Engineer: The target is the small subunit of a bacterial 3-isopropylmalate dehydratase: MQTNRCWKFGEDIDTDQILPSQYLLLSSVEEMMKHAMAPQASHFAQEAEPGDIIVAGANFGCGSSREQAPMVLKAHGIKAVIAPSFGRIYFRNSINLGLLTIELKETEEFSDGDRIAVDVDNGIVFNATTEKEYRFEPPSGLPKKILDAGGLLAYLDEQKKTWRADPASAT

The starting design is an 80-residue minibinder: SRLSGAGRRARRAYVRRQFEELLPRFREAHRKTQETVAFYQSMGLDRLTPEQRQRAEDLFDELGEIQAEHLDEALAIDNL

Here is the predicted structure of the unmutated complex.
Amino acid sequence: MQTNRCWKFGEDIDTDQILPSQYLLLSSVEEMMKHAMAPQASHFAQEAEPGDIIVAGANFGCGSSREQAPMVLKAHGIKAVIAPSFGRIYFRNSINLGLLTIELKETEEFSDGDRIAVDVDNGIVFNATTEKEYRFEPPSGLPKKILDAGGLLAYLDEQKKTWRADPASAT
Amino acid sequence: SRLSGAGRRARRAYVRRQFEELLPRFREAHRKTQETVAFYQSMGLDRLTPEQRQRAEDLFDELGEIQAEHLDEALAIDNL
């Protein structure tokens, strides 16, 4: 079972703390992602590895509606953000960008640097450092299809191919 | 869950609306945003006024809101 590093944060991590607004006008995601989480952890952008997991308190992604907040986390290859709750728009923008969000109450039991494994299909988060297992409701329906495609635009591109190739499948 | 026949038809209607209504709306908002961002970048980002920075933030917020509203429709369809 592959495990990844837990990046632990507190409550009310707003979109300015995920990506300070001064960086929204940089020319690319590659430039913006260098500043991901900088107010909370100045070393995040340099040390985060693909598959790493963010664990935070309530209201992760509160604040503005800008998709650049989940976008820079996705660009770092963050596998999932785990929190008791998410900002309404952040939650939707995450799914639309293919970034998994997991609602889990017990996030105070996680510490920075813990080793985490996530079994999305069975709704299991395993903390290998504490040897504790947690259950969450796995994504289902259209949100799952969107996440599996890698985001809304990717999902629509897949539907476009099928839709145009077989008009009779419209039923 | 498997979709029923009514659910499959609703999903295809949703996909059609995305291509016919949402993508054009998003593309236009995106184009407007990119023109403004390019202009601000050409000025030098250090020289932007607080009002210009706020306008850029508002444009990015608008794009995010357009995309987020799509999921509300998708969630409604999946409950059919």
């Amino acid at each position: 079972m592959q495990t990844n590093r837990c990046w632990k944060f507190g409550e009310d991590i707003d979109t300015d703390q995920i990506l300070p607004s001064q960086y929204l006008l940089l020319s690319s995601v590659e430039e913006m992602m260098k500043h991901a989480m900088a107010p909370q952890a100045s070393h995040f952008a340099q040390e985060a590895e693909p598959g790493d997991i963010i664990v935070a308190g309530a209201n992760f992604g509160c604040g503005s509606s800008r998709e650049q907040a989940p976008m820079v986390l996705k660009a770092h290859g963050i596998k999932a953000v785990i929190a008791p709750s998410f900002g309404r728009i952040y939650f939707r923008n995450s799914i639309n960008l293919g970034l998994l969000t997991i609602e889990l109450k017990e996030t105070e039991e996680f510490s920075d640097g813990d080793r985490i494994a996530v079994d999305v299909d069975n709704g299991i988060v395993f903390n290998a450092t504490t040897e504790k297992e947690y259950r969450f409701e796995p994504p289902s329906g259209l949100p799952k299809k969107i996440l599996d495609a890698g985001g809304l635009l990717a999902y629509l591109d897949e539907q476009k191919k099928t839709w145009r190739a077989d008009p009779a499948s419209a039923t | 869950s498997r979709l029923s026949g009514a659910g499959r038809r609703a999903r295809r209607a949703y996909v059609r609306r995305q291509f016919e209504e949402l993508l054009p709306r998003f593309r236009e908002a995106h184009r407007k945003t990119q023109e403004t961002v390019a202009f601000y970048q050409s000025m030098g980002l250090d020289r932007l006024t607080p009002e210009q920075r706020q306008r850029a933030e508002d444009l990015f917020d608008e794009l995010g809101e357009i995309q987020a509203e799509h999921l509300d429709e998708a969630l409604a369809i999946d409950n059919l």

Where do they meet?

Analyst: Two binder helices cover a site running from target L25, across the S64–R66 loop and I89–N96 helix, to L142, L152 and L156. Every structure and binding effect here is computed rather than measured.

Engineer: On binder helix 2, G64 grazes target S65, I89 and N93, while D78 rests on G141 and L142 and hydrogen-bonds to the latter's backbone. If G64L and D78L were the only edits, would binding stay the same?

Analyst: No, predicted binding falls sharply, with no reliable pose. Crowding at 64 or a lost hydrogen bond at 78 could be responsible. The start remains our template, the best design so far.

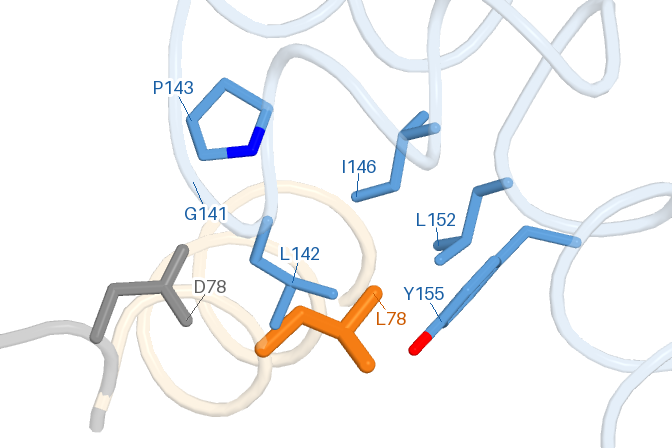
D78L is overlaid on the earlier pose near target G141, L142 and P143, with the old side chain gray, the new orange and target residues blue. Each close-up shows one of several predicted models, with close polar atoms joined by dashes; the text goes by what most predictions agree on, which may be fewer bonds.

Engineer: On helix 1, R12 brushes target S169, and Q41 hydrogen-bonds to target L25's backbone. Evaluate R12Y with Q41E.

Analyst: Predicted affinity decreases. Both new residues make only glancing contacts, though binder R16 gains target W163. Glutamate cannot donate glutamine's hydrogen bond, a plausible cause, but neither edit is isolated.

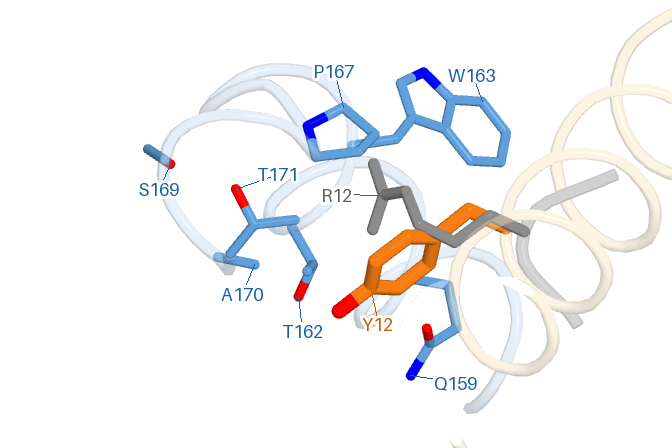
R12Y is shown near target Q159, T162, P167 and S169.

Engineer: Does R12M alone, replacing that arginine beside target S169, bind more tightly or more loosely than the template?

Analyst: Neither; modelled binding is similar. Methionine lies against target W163, while binder E65 loses its hydrogen bond to target S65. The arginine seems dispensable, but the template stands.

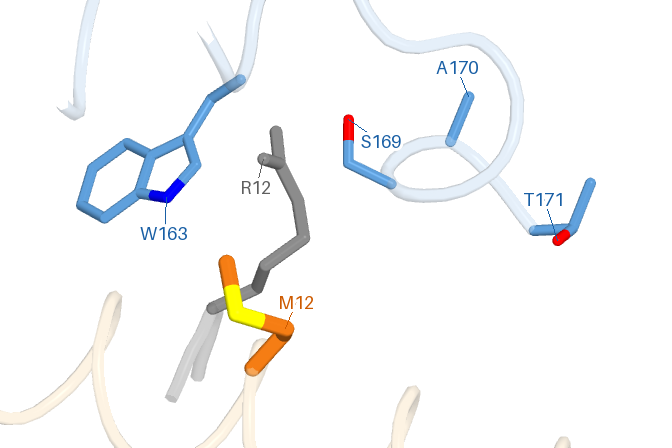
R12M is shown near target W163 and S169.

Engineer: Back to the glycine skimming target S65, I89 and N93. With only G64A, would binding stay the same?

Analyst: No, it is predicted to drop steeply. Alanine presses on target S65. Binder E57 trades target S21 for L24 and R66, and binder D61 loses its hydrogen bond to target S64. Even a methyl group apparently disturbs how the helix sits.

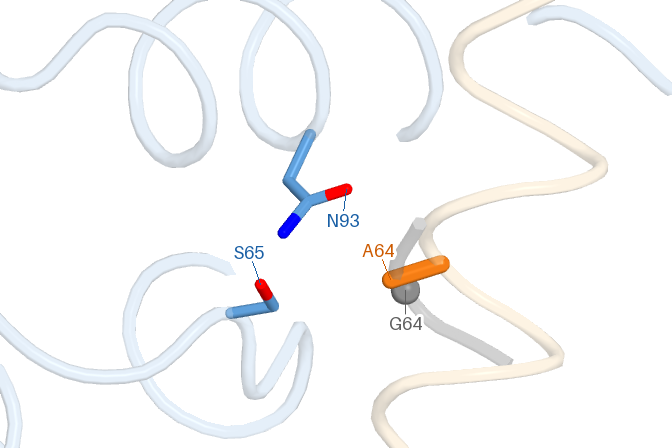
G64A is shown with target S65 and N93.

Engineer: Loop residue L48 grazes target L25, and helix 2's D61 hydrogen-bonds to target S64 and the S65 backbone. Evaluate L48I with D61N.

Analyst: There is no discernible effect on predicted affinity, so neither is kept. Isoleucine stays peripheral and asparagine preserves both bonds, suggesting that position 61 can do without a charge.

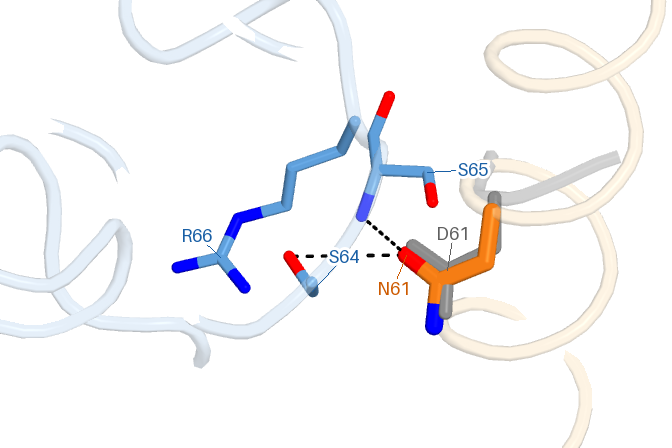
D61N is shown beside target S64, S65 and R66.

Engineer: E65, on helix 2, touches and hydrogen-bonds to target S65. Is E65M tighter or looser?

Analyst: Neither; it is expected to bind about as well. Methionine contacts target S65 and I89, perhaps offsetting the lost bond with nonpolar packing. The template is unchanged.

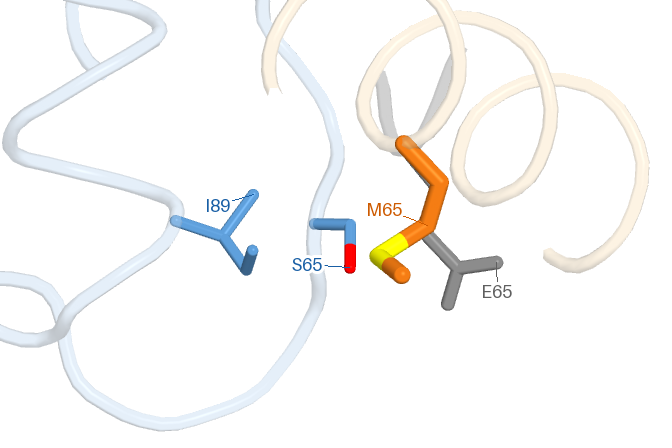
E65M is shown with target S65 and I89.

Engineer: Earlier in helix 2, A56 rests on target L25 and E57 hydrogen-bonds to target S21. Would binding be unchanged with A56P and E57T?

Analyst: No, computed binding decreases. Proline retains the L25 contact, but threonine loses the S21 bond. Its shorter reach, or proline's tendency to strain helices, could explain this.

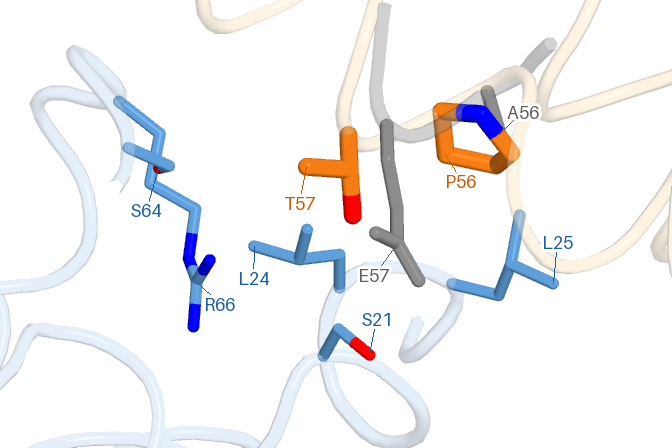
A56P and E57T are shown near target S21, L24, L25 and R66.

Engineer: Evaluate G64H, at the glycine facing target S65, I89 and N93.

Analyst: Predicted affinity decreases greatly, and no dependable pose emerges. Together with the alanine and leucine designs, this suggests there is no room for a side chain.

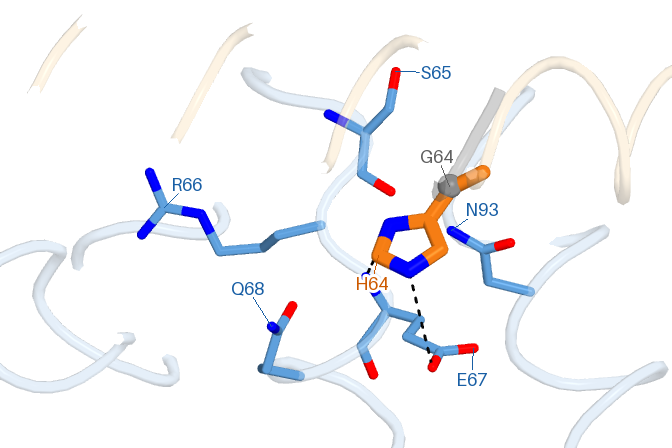
G64H is shown among target S65, E67, Q68 and N93.

Engineer: L71, on helix 2, lies against target R92 and I95. Does L71Y bind more tightly or more loosely?

Analyst: More tightly, by prediction. Tyrosine keeps both contacts and adds target N96 and I146, so its ring and hydroxyl probably fill this partly polar patch better. Helix 1's contacts also rearrange, with R16 reaching target W163 and L22 reaching target L156. This design becomes the template.

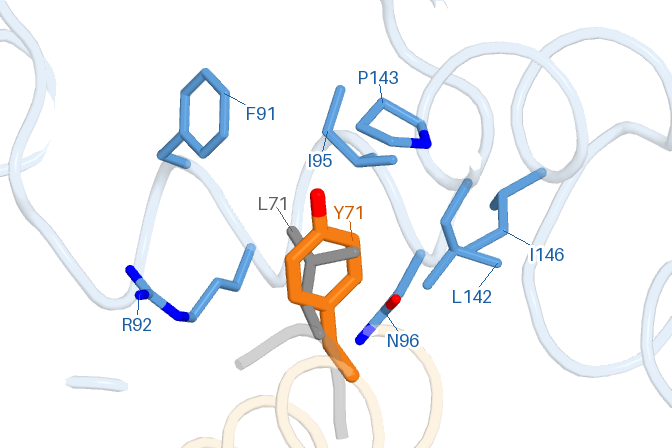
L71Y is shown with target R92, I95, N96 and I146.

Engineer: In this template, helix 1's R27 touches target L153 and forms a salt bridge with target D157. Would R27S leave binding the same?

Analyst: No, modelled binding weakens. Serine makes no lasting contact, and binder L22 and L23 lose packing too. Arginine's length and charge probably help secure this stretch, and it stays.

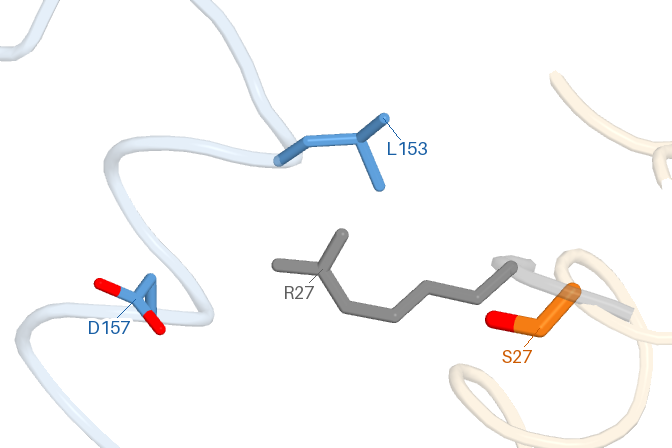
R27S is shown opposite target L153 and D157.

Engineer: Q67, on helix 2, hydrogen-bonds to target E67 and, through its own backbone, to target N96. Evaluate Q67M.

Analyst: Predicted affinity increases greatly. Methionine lies along target E67 and keeps the backbone bond, while binder F26 gains target N96 and binder Y40 gains target L25. A flexible nonpolar chain may be cheaper to bury here than an amide. The template now carries Q67M too.

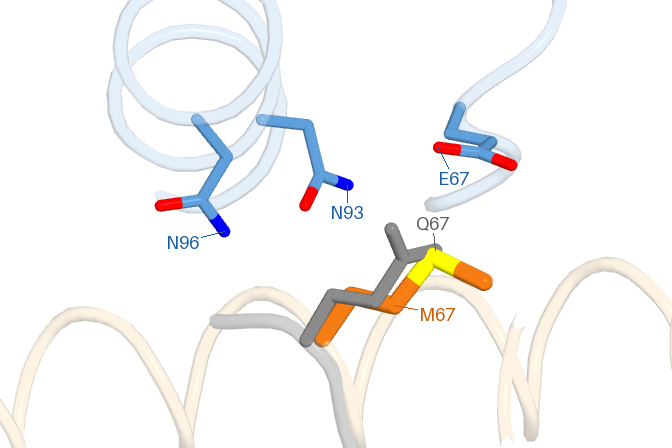
Q67M is shown with target E67, N93 and N96.

Engineer: R27 still bridges to target D157, though near positively charged K160. Helix 2's A68 contacts target I89 and R92, its backbone bonding to N93. Is R27Y with A68T tighter or looser?

Analyst: Neither; predicted binding is comparable, and the template stands. The pose shifts, tyrosine only brushes target L153, and threonine adds packing against target N93. Gains may balance the lost bridge, but the edits cannot be separated.

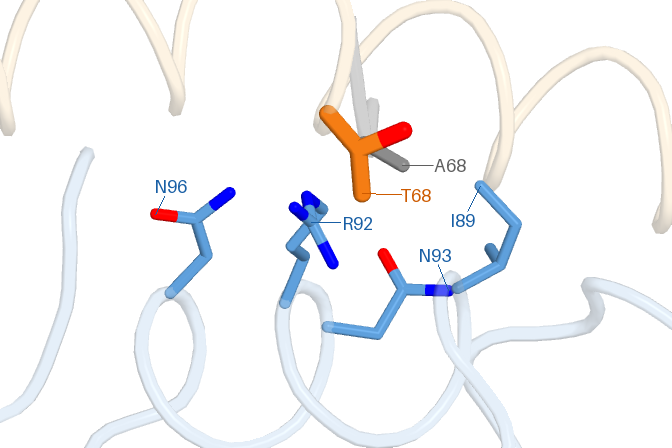
A68T is shown beside target I89, R92 and N93.

Engineer: Helix 1's F26 touches target N96, L152 and L153, and helix 2's L75 touches target L142. With F26H and L75I, would binding stay the same?

Analyst: No, it is predicted to increase, and both join the template. Histidine keeps target L152 and L153 but loses N96, isoleucine adds target P143, and binder D78 loses a salt bridge to target K145. These contacts don't clearly explain the gain or single out either edit.

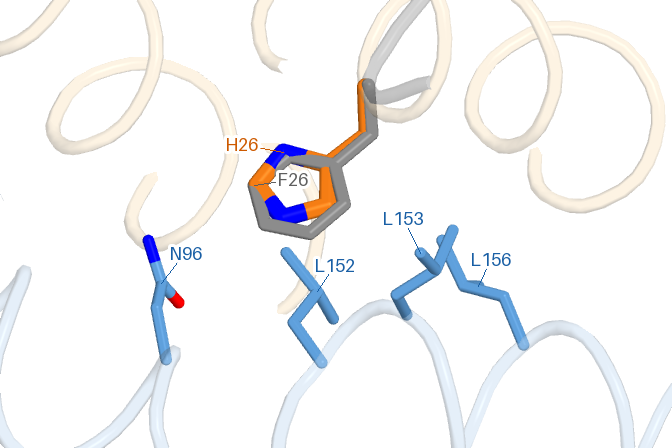
F26H is shown with target N96, L152 and L153.

Engineer: A74, on helix 2, scarcely reaches target L142 and L152. Evaluate A74K.

Analyst: Computed affinity decreases, although lysine hydrogen-bonds to target N96 and contacts L142, P143 and I146. The pose shifts, and binder E20, L22 and L23 lose contacts. Fitting a long, charged chain beside this nonpolar patch probably costs more than it returns.

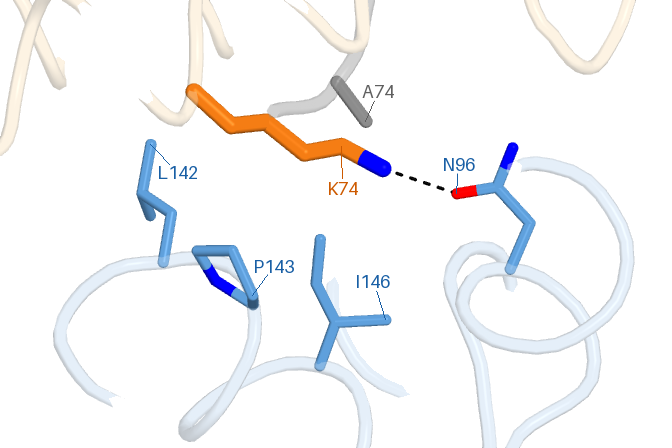
A74K is shown near target N96, L142, P143 and I146, with the old binder overlaid on the new pose.

Engineer: Helix 1's Y40 leans on target L25, and A68 still meets target I89, R92 and N93. Is Y40Q with A68D tighter or looser?

Analyst: Far looser, by prediction. Glutamine keeps L25, and aspartate forms salt bridges with target R88 and R92. However, binder G64 loses its backbone bond to target N93, and binder Y71 loses target I146. A carboxylate may disrupt this close fit, though losing the ring at 40 could also matter.

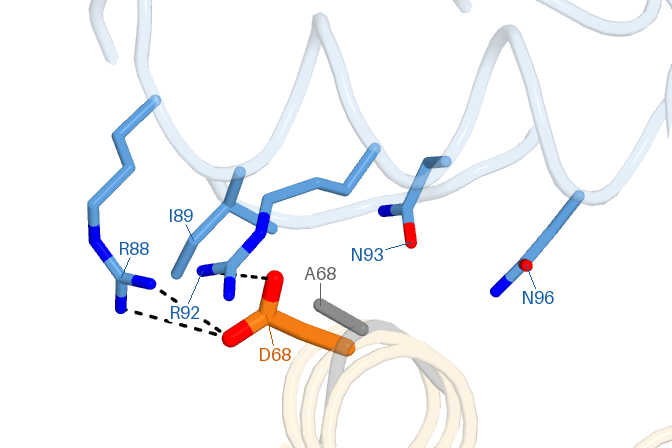
A68D is shown with target R88, I89, R92 and N93.

Engineer: Which design is best overall?

Analyst: The one carrying F26H, Q67M, L71Y and L75I, with a confidently modelled interface and far better predicted binding than the start: SRLSGAGRRARRAYVRRQFEELLPRHREAHRKTQETVAFYQSMGLDRLTPEQRQRAEDLFDELGEIMAEHYDEAIAIDNL

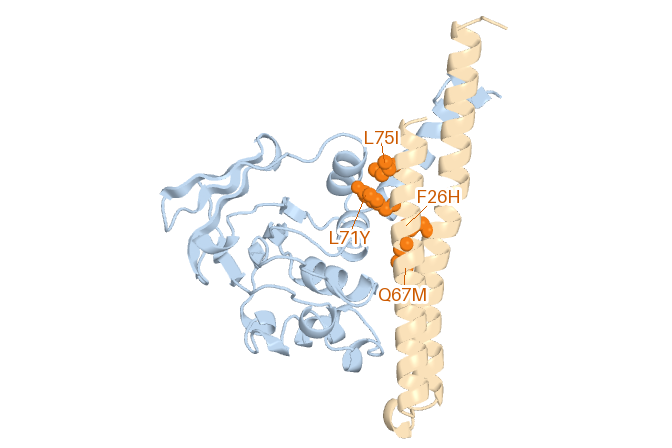
The final complex shows the target in pale blue and the binder in pale orange, with side chains changed from the start as orange spheres.

Engineer: What does this target want from a binder?

Analyst: The predictions favor a closely seated helix 2: glycine at 64, methionine at 67 against target E67, and tyrosine at 71 reaching target I95 and I146. They favor arginine at 27 opposite target D157, and H26 with I75 as a pair. Hydrogen bonds from binder Q41 and E57 look worth preserving, though that evidence comes from paired edits, while positions 12, 61 and 65 tolerate some change. They disfavor any side chain at 64, serine at 27, lysine at 74 and, less certainly, proline at 56 or aspartate at 68. A new contact seems worth little if it unseats those around it.